Designing a minibinder against a YlbF family regulator

The starting design is an 81-residue minibinder that lays its third helix across a mostly helical surface of a YlbF family regulator from a Clostridiales bacterium, with its first helix touching one edge. Nothing here has been measured: all structures and effects on binding are computed.

Target sequence: MAEDMIEMATQRLAAAIRESEEYILYSSLREAVMSDDTNRALLKEYQKAQTALQMTAMAGKQADEDAVQRFSQLSSLLYLNNEVAQYLLAQLRMQKLAGDVFGRLAAAAGLEFDLPGM

Starting binder: MDRYDEIADAYIAILEANQGRRFSPEGRRLFRRAVRRIMEKLDSDDDQAILRGHGASLLALVALANGDEERLAEILEELEQ

Computed backbone of the complex, before any changes:
């Protein structure tokens, strides 16, 4: 059945992703950051500020200057924190890997539609 | 028509539609330059460039949405360091 074949291929692709250097580093760094209360709190505050500003900007609303300053301060703190910064880099690399995989799949399968994140 | 310019123009069009107004020619030009520098950093193999591009992307978008040309110029200057 075609669905069984697609599922098996999906499982093989997922295993290849999990064996990648990008995933192993990402998984290890995530575990390290999430186990440290200070690092976890910094990352959470950064992500909250980021999401709020992104949603405001994309909705076409003007962002409060205090919110922009807060995000800038959190970014500076995050980039000085080597452990959290390395985790963010690993996350960005995983996002790029996933996008490359989706792009290759679409091209190989002959799919012609707009891809998220391209 | 390069890909980076198309990305920048798409964001400008979305924000202009959502605000019901047009940004100034200078604001749009600065934003297009900022997007180009940001995308170049994000597409690089340099960890510090990637982090700087990631942080700058939201700030540039917000600065455009706020009509803050001075802030866009500051962001662009920092990206070019």
């Amino acid at each position: 059945m075609a669905e069984d074949m697609i599922e098996m291929a999906t499982q093989r692709l997922a295993a290849a992703i999990r064996e990648s250097e990008e995933y192993i580093l990402y998984s290890s760094l995530r575990e390290a950051v999430m186990s440290d209360d200070t690092n976890r709190a910094l990352l959470k505050e950064y992500q909250k500020a980021q999401t709020a500003l992104q949603m405001t900007a994309m909705a076409g609303k003007q962002a409060d200057e205090d919110a922009v300053q807060r995000f800038s301060q959190l970014s500076s703190l995050l980039y000085l924190n080597n452990e959290v910064a390395q985790y963010l880099l690993a996350q960005l690399r995983m996002q790029k890997l996933a996008g490359d995989v989706f792009g290759r799949l679409a091209a190989a399968a002959g799919l012609e539609f707009d891809l998220p994140g391209m | 028509m390069d890909r980076y310019d198309e990305i920048a123009d798409a964001y400008i069009a979305i924000l202009e539609a959502n605000q019901g107004r047009r940004f100034s020619p200078e604001g749009r030009r600065l934003f297009r330059r900022a997007v180009r520098r940001i995308m170049e950093k994000l597409d690089s193999d340099d960890d510090q460039a990637i982090l700087r591009g990631h942080g700058a992307s939201l700030l540039a978008l917000v600065a455009l949405a706020n009509g803050d040309e001075e802030r866009l110029a500051e962001i662009l200057e920092e990206l070019e360091q």

Along the binder's third helix, Asp47 pairs with target Arg93, His54 hydrogen-bonds to target Gln50, and Leu58 and Leu59 rest on target Phe71. From the first helix, Leu15 and Asn18 meet target Met58. Every change below is made in the binder, and each candidate is built from and compared with the current lead, initially this design.

What do R3W and H54L do together? Arg3 has no lasting target contact, while His54 bonds to target Gln50 and lies against Leu88 and Leu92. Predicted affinity falls sharply, and no reliable bound arrangement emerges. Leucine cannot make histidine's hydrogen bond, a plausible cause, although this pair does not separate the two changes.

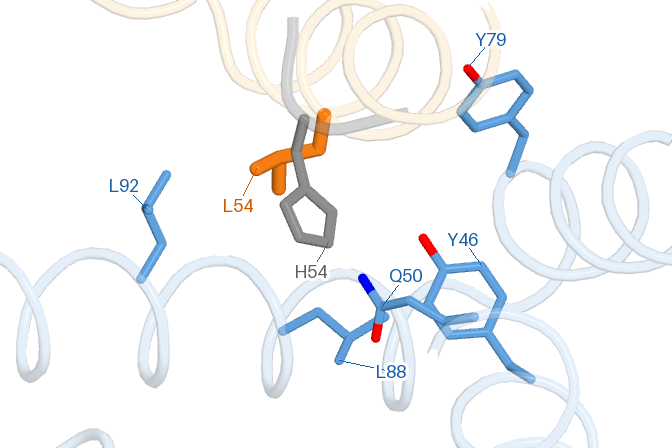
H54L near target Gln50, Leu88 and Leu92, with the old side chain gray, the new one orange and target residues blue. Here and below, any dashes link polar atoms that lie close in one sampled model; only those that persist from model to model count as bonds in the text.

How about V62I with N66T? Val62 touches target Leu53, and Asn66 meets target Gln62 and hydrogen-bonds to the backbone of Ala63. Computed binding goes far down, leaving the binder's placement uncertain. Isoleucine may crowd its site, or the shorter threonine may miss the backbone.

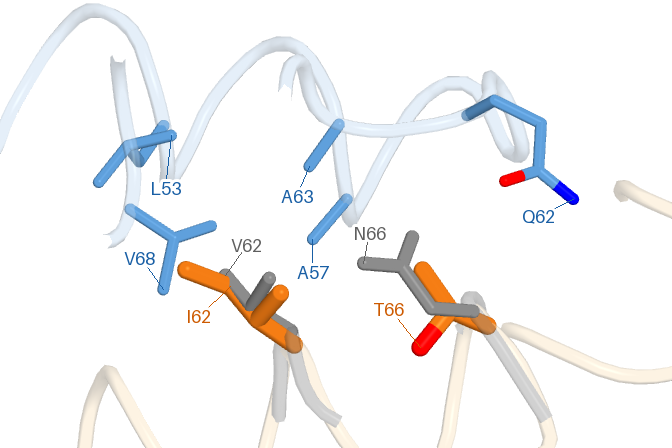
V62I and N66T beside target Leu53, Gln62 and Ala63.

What follows from L51I and H54R? Leu51 contacts target Tyr79, Leu88 and Leu89, its backbone bonding to Tyr79, and His54 holds target Gln50. The pair is expected to reduce affinity greatly, with no dependable complex to inspect. Isoleucine's branching or arginine's length and charge could suit this leucine-rich patch poorly.

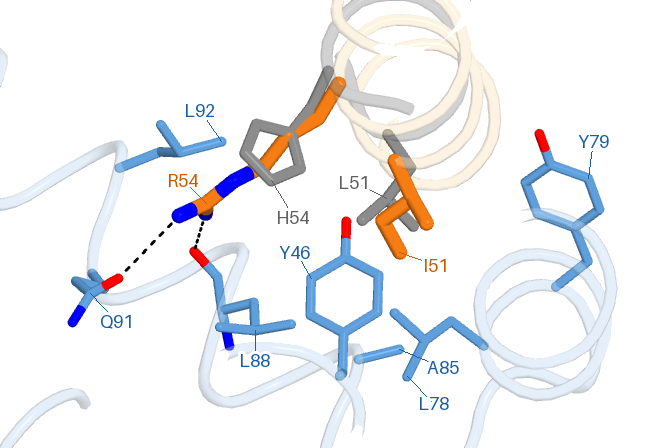
H54R and L51I among target Tyr79, Leu88 and Leu92.

Does R3I matter, given that Arg3 has no steady partner on the target? Predicted affinity stays about level. Isoleucine finds no partner either, which probably explains the indifference, and the starting design remains the current lead.

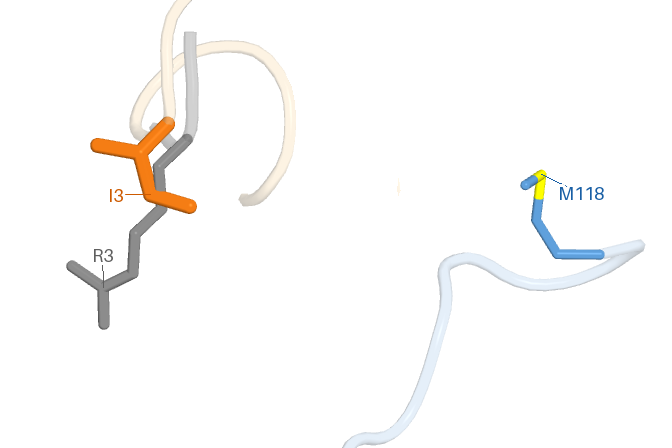
R3I shown with target Met118.

What happens with E6R and G55I? Glu6 makes no regular target contact, and Gly55 offers only a backbone hydrogen bond to target Tyr79. Predicted affinity rises, and both changes enter the current lead. Ile55 nestles against target Phe71, Ser75 and Tyr79, while Arg6 stays unengaged. Binder Leu51 trades its Tyr79 hydrogen bond and Leu89 contact for target Leu78, and binder Ile14 and Arg52 reach target Met58 and Tyr79, respectively. Filling the space between two aromatic rings with a nonpolar side chain is the likely benefit, though neither change is tested alone.

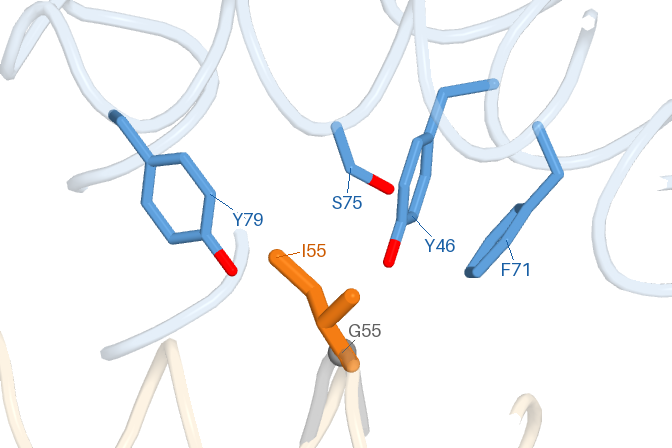
G55I among target Phe71, Ser75 and Tyr79.

With Arg52 now leaning on target Tyr79, what does R52N do? Computed binding is essentially unchanged, and the change is not kept. Asn52 hydrogen-bonds to that tyrosine, but binder Leu51 loses target Leu78, so gain and loss may cancel.

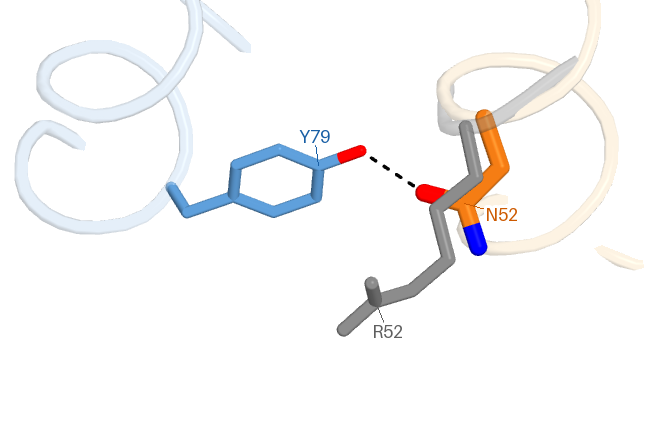
R52N next to target Tyr79.

How does a candidate with R3W and L51F fare? Arg3 just grazes target Gly117, and Leu51 sits against target Leu78 and Tyr79. Computed binding goes down. Trp3 has no stable contact, whereas Phe51 keeps both neighbours and adds target Ala85, Leu88 and Leu89. This broader contact does not explain the decline.

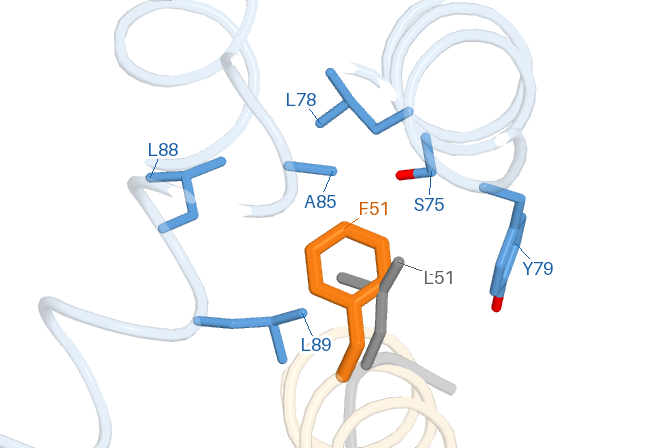
L51F among target Leu78, Tyr79, Ala85, Leu88 and Leu89.

What about D47I with L61E? Asp47 touches target Leu89 and forms a salt bridge with Arg93, while Leu61 covers target Ala57 and Met58. Predicted affinity falls steeply, and the binder has no convincing placement. One change removes a charge pair and the other puts a charge against nonpolar side chains, so either could be responsible.

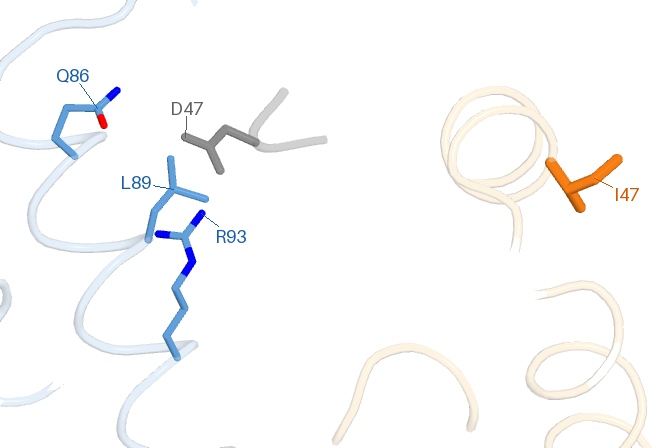
D47I, with the candidate overlaid on the earlier design's pose, near target Gln86, Leu89 and Arg93.

Where do L15R and V62F take the design? Leu15 rests on target Met58, and Val62 on target Leu53. Together they are expected to reduce affinity severely, and the bound geometry is unresolved. A charge beside methionine and a bulky ring in valine's space are both reasonable suspects.

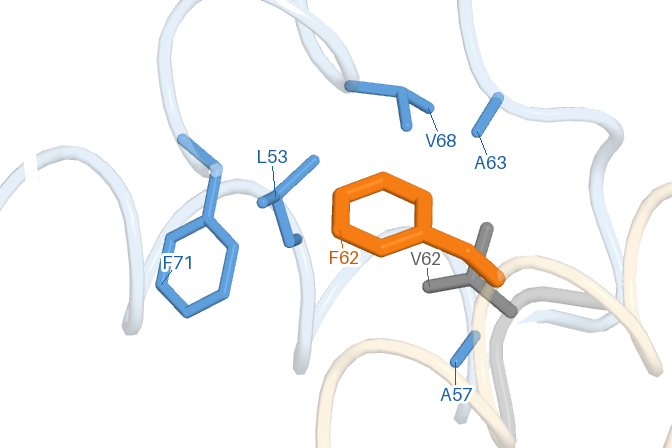
V62F near target Leu53, Ala57, Val68 and Phe71.

What does L51I do alone, where leucine contacts target Leu78 and Tyr79? Predicted affinity falls. Ile51 retains only Tyr79. Since the two side chains are isomers, shape seems to matter here, which would also fit the phenylalanine candidate.

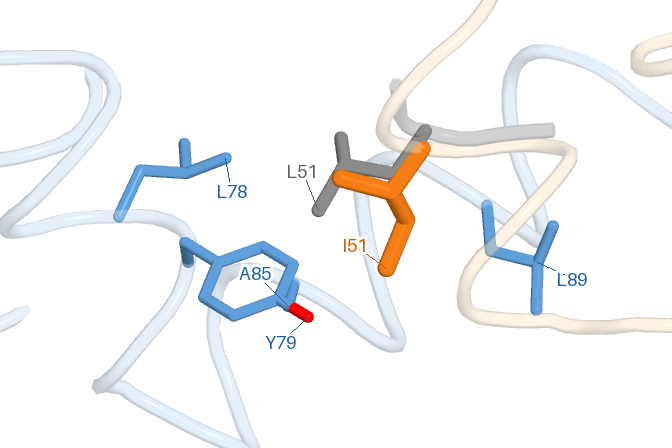
L51I beside target Leu78 and Tyr79.

How do L58F and L61S play out? Leu58 sits among target Gln50, Leu53, Gln54 and Phe71, and Leu61 against target Ala57 and Met58. Computed binding goes down a long way, without a trustworthy bound structure. The ring may be too large for its site, while serine may leave nonpolar surface uncovered.

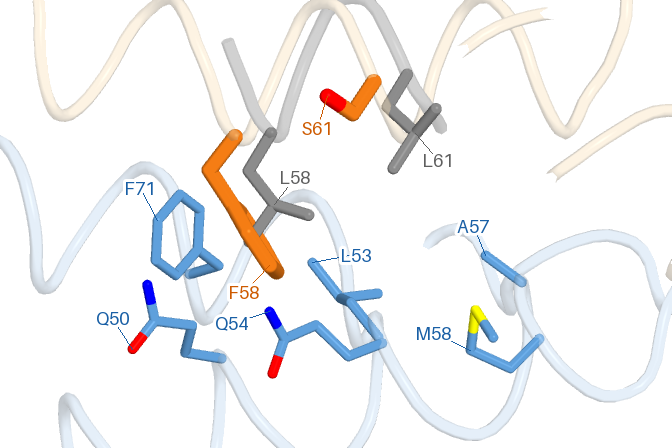
L58F and L61S with target Gln50, Gln54, Ala57, Met58 and Phe71.

And what of L58M alone, replacing the leucine amid those same target residues? This change is expected to reduce affinity. Met58 keeps target Leu53, Gln54 and Phe71 but loses Gln50, suggesting that a longer, more flexible chain fits less snugly.

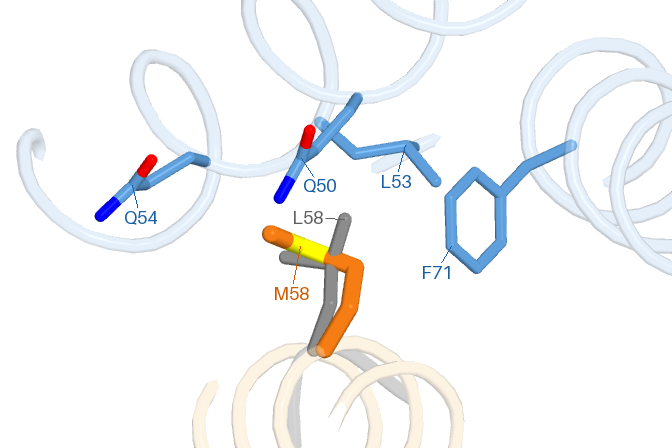
L58M among target Gln50, Leu53, Gln54 and Phe71.

What is the effect of H54L by itself? In the current lead, His54 bonds to target Gln50 and touches Leu92. Predicted affinity falls drastically, and no clear binding mode remains. The loss now belongs to this single change, and it suggests that nonpolar bulk cannot replace histidine's hydrogen-bonding ring.

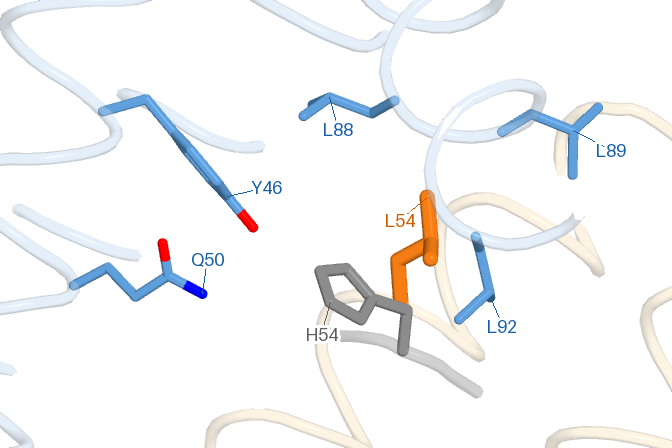
H54L near target Tyr46, Gln50 and Leu92.

What comes of Q48N, when Gln48 only brushes target Tyr79 and Asn81? Computed binding holds roughly steady, so glutamine stays. Asn48 skims Tyr79, and binder Leu51 slips off target Leu78. Position 48 appears peripheral.

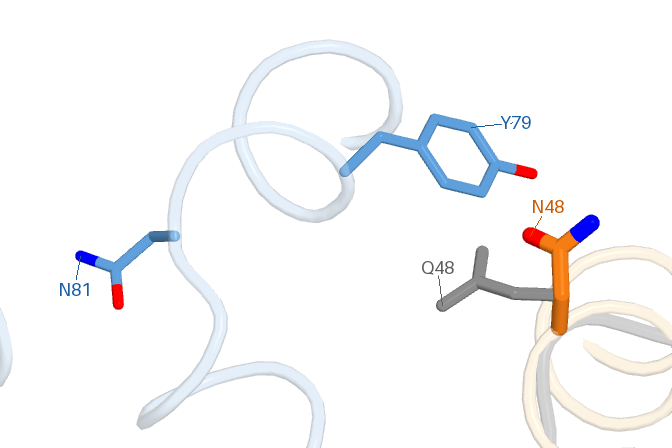
Q48N beside target Tyr79 and Asn81.

How do I55L and L58W work together? Ile55 contacts target Phe71, Ser75 and Tyr79, and Leu58 meets target Gln50, Leu53, Gln54 and Phe71. Predicted affinity falls by a wide margin. Leu55 loses Phe71 and Trp58 loses Leu53. Binder Leu61 also parts from target Met58, and binder Leu51 shifts from target Leu78 to Leu89. Tryptophan may wedge the surfaces apart, though the altered branching at 55 could contribute.

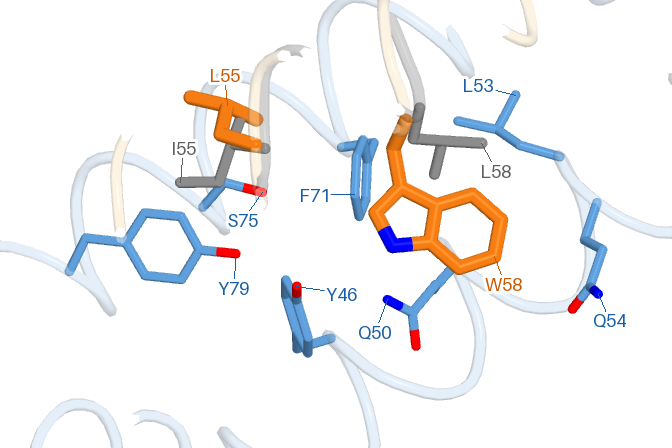
L58W and I55L with target Gln50, Leu53, Phe71 and Tyr79.

What does Q19Y bring, where Gln19 lies against Gly60 in a target loop? Predicted affinity hardly moves, and the change is left behind. Tyr19 touches target Ala57, Gly60 and Lys61 and bonds to the Lys61 backbone, but binder Ile14, Leu15 and Asn18 all let go of target Met58. The new contacts probably just offset the lost ones.

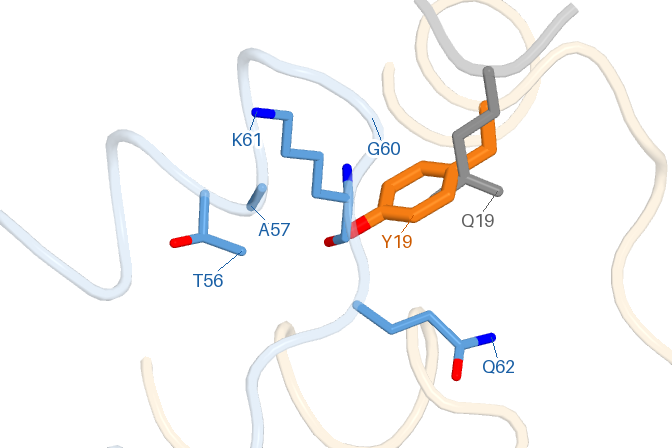
Q19Y near target Ala57, Gly60 and Lys61.

What if L15Q is paired with Q19I, at the residues touching target Met58 and Gly60, respectively? Computed binding goes down heavily. Ile19 still meets Gly60, but Gln15 scarcely reaches target Ala57 and Met58, and binder Ile14 and Leu61 lose Met58 too. A polar residue at 15 may disrupt the nonpolar cluster around that methionine, although its effect is not isolated.

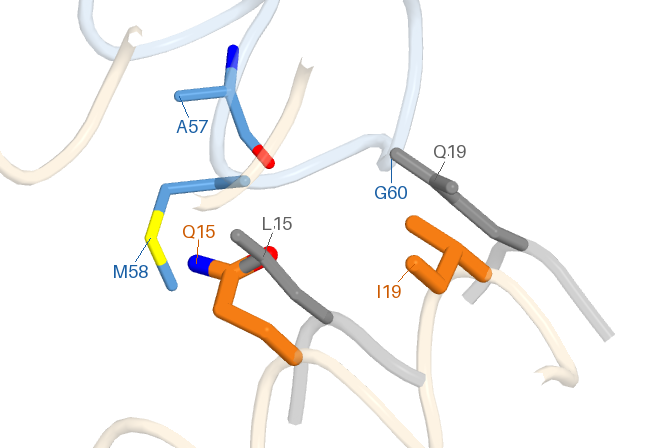
L15Q and Q19I beside target Ala57, Met58 and Gly60.

How does the combination of Q19A and N66R compare? Gln19 touches target Gly60, while Asn66 engages target Gln62 and the Ala63 backbone. This candidate is expected to enhance affinity and becomes the current lead. Both new residues preserve those contacts, and Arg66 adds a salt bridge to target Glu65. Arginine's reach and positive charge offer a likely explanation, but helix-favoring alanine may also help.

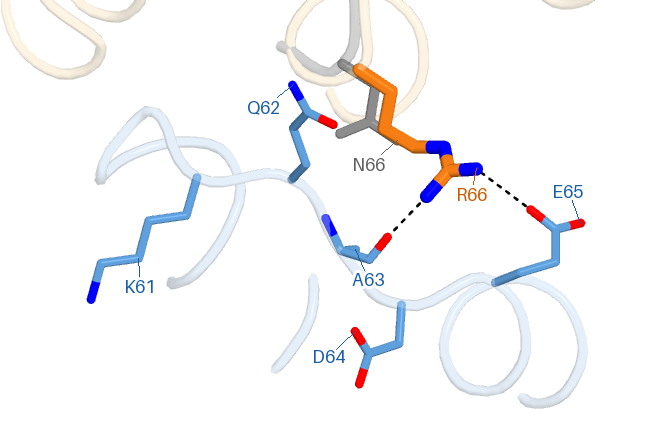
N66R with target Gln62, Ala63 and Glu65.

What results from L58T, where leucine lies against target Gln50, Leu53, Gln54 and Phe71? Computed binding goes up, and the change is kept. Thr58 hydrogen-bonds to both glutamines while staying in contact with Leu53 and Phe71. A small side chain bearing a hydroxyl and a methyl seems to match this partly polar site, consistent with the poorer showing of the candidates carrying methionine, phenylalanine or tryptophan.

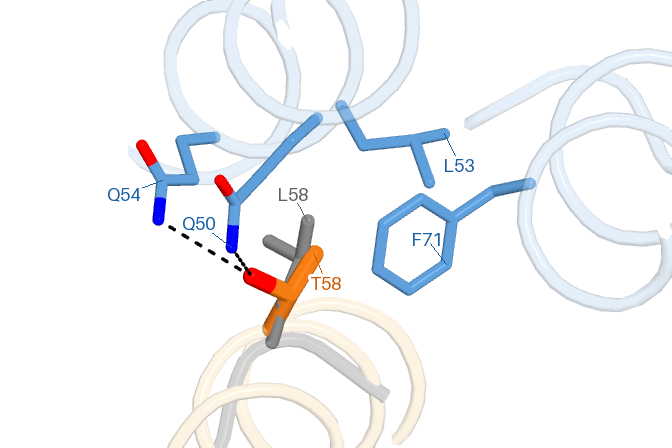
L58T among target Gln50, Leu53, Gln54 and Phe71.

The best design overall carries E6R, Q19A, G55I, L58T and N66R. Its predicted affinity is far above that of the start, and its interface is modelled with confidence.

Final binder: MDRYDRIADAYIAILEANAGRRFSPEGRRLFRRAVRRIMEKLDSDDDQAILRGHIASTLALVALARGDEERLAEILEELEQ

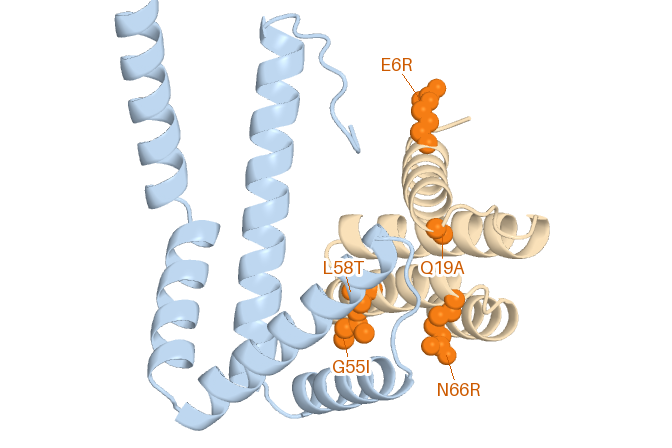
The whole final complex, with the target pale blue, the binder pale orange and side chains that differ from the start as orange spheres.

For this target, the predictions favor a binder helix that mixes polar anchors with closely fitted nonpolar side chains. At its centre, His54 bonds to target Gln50, a small hydroxyl-bearing Thr58 serves target Gln50 and Gln54, and Ile55 fills the space between target Phe71 and Tyr79. Opposite charges meet at either end, binder Asp47 with target Arg93 and binder Arg66 with target Glu65. The favored design also keeps leucine at 51, compact valine at 62, and leucines at 15 and 61 around target Met58. Single changes support the choices at 51, 54 and 58, while the others rest on paired changes.

The predictions argue against replacing binder His54, enlarging residue 58 or reshaping residue 51 and, less directly, against polar or charged side chains at 15 and 61 or extra bulk at 62. Binder positions 3, 19, 48 and 52 each tolerate a substitution. Added contacts alone are a poor guide to computed binding, especially when they displace existing ones.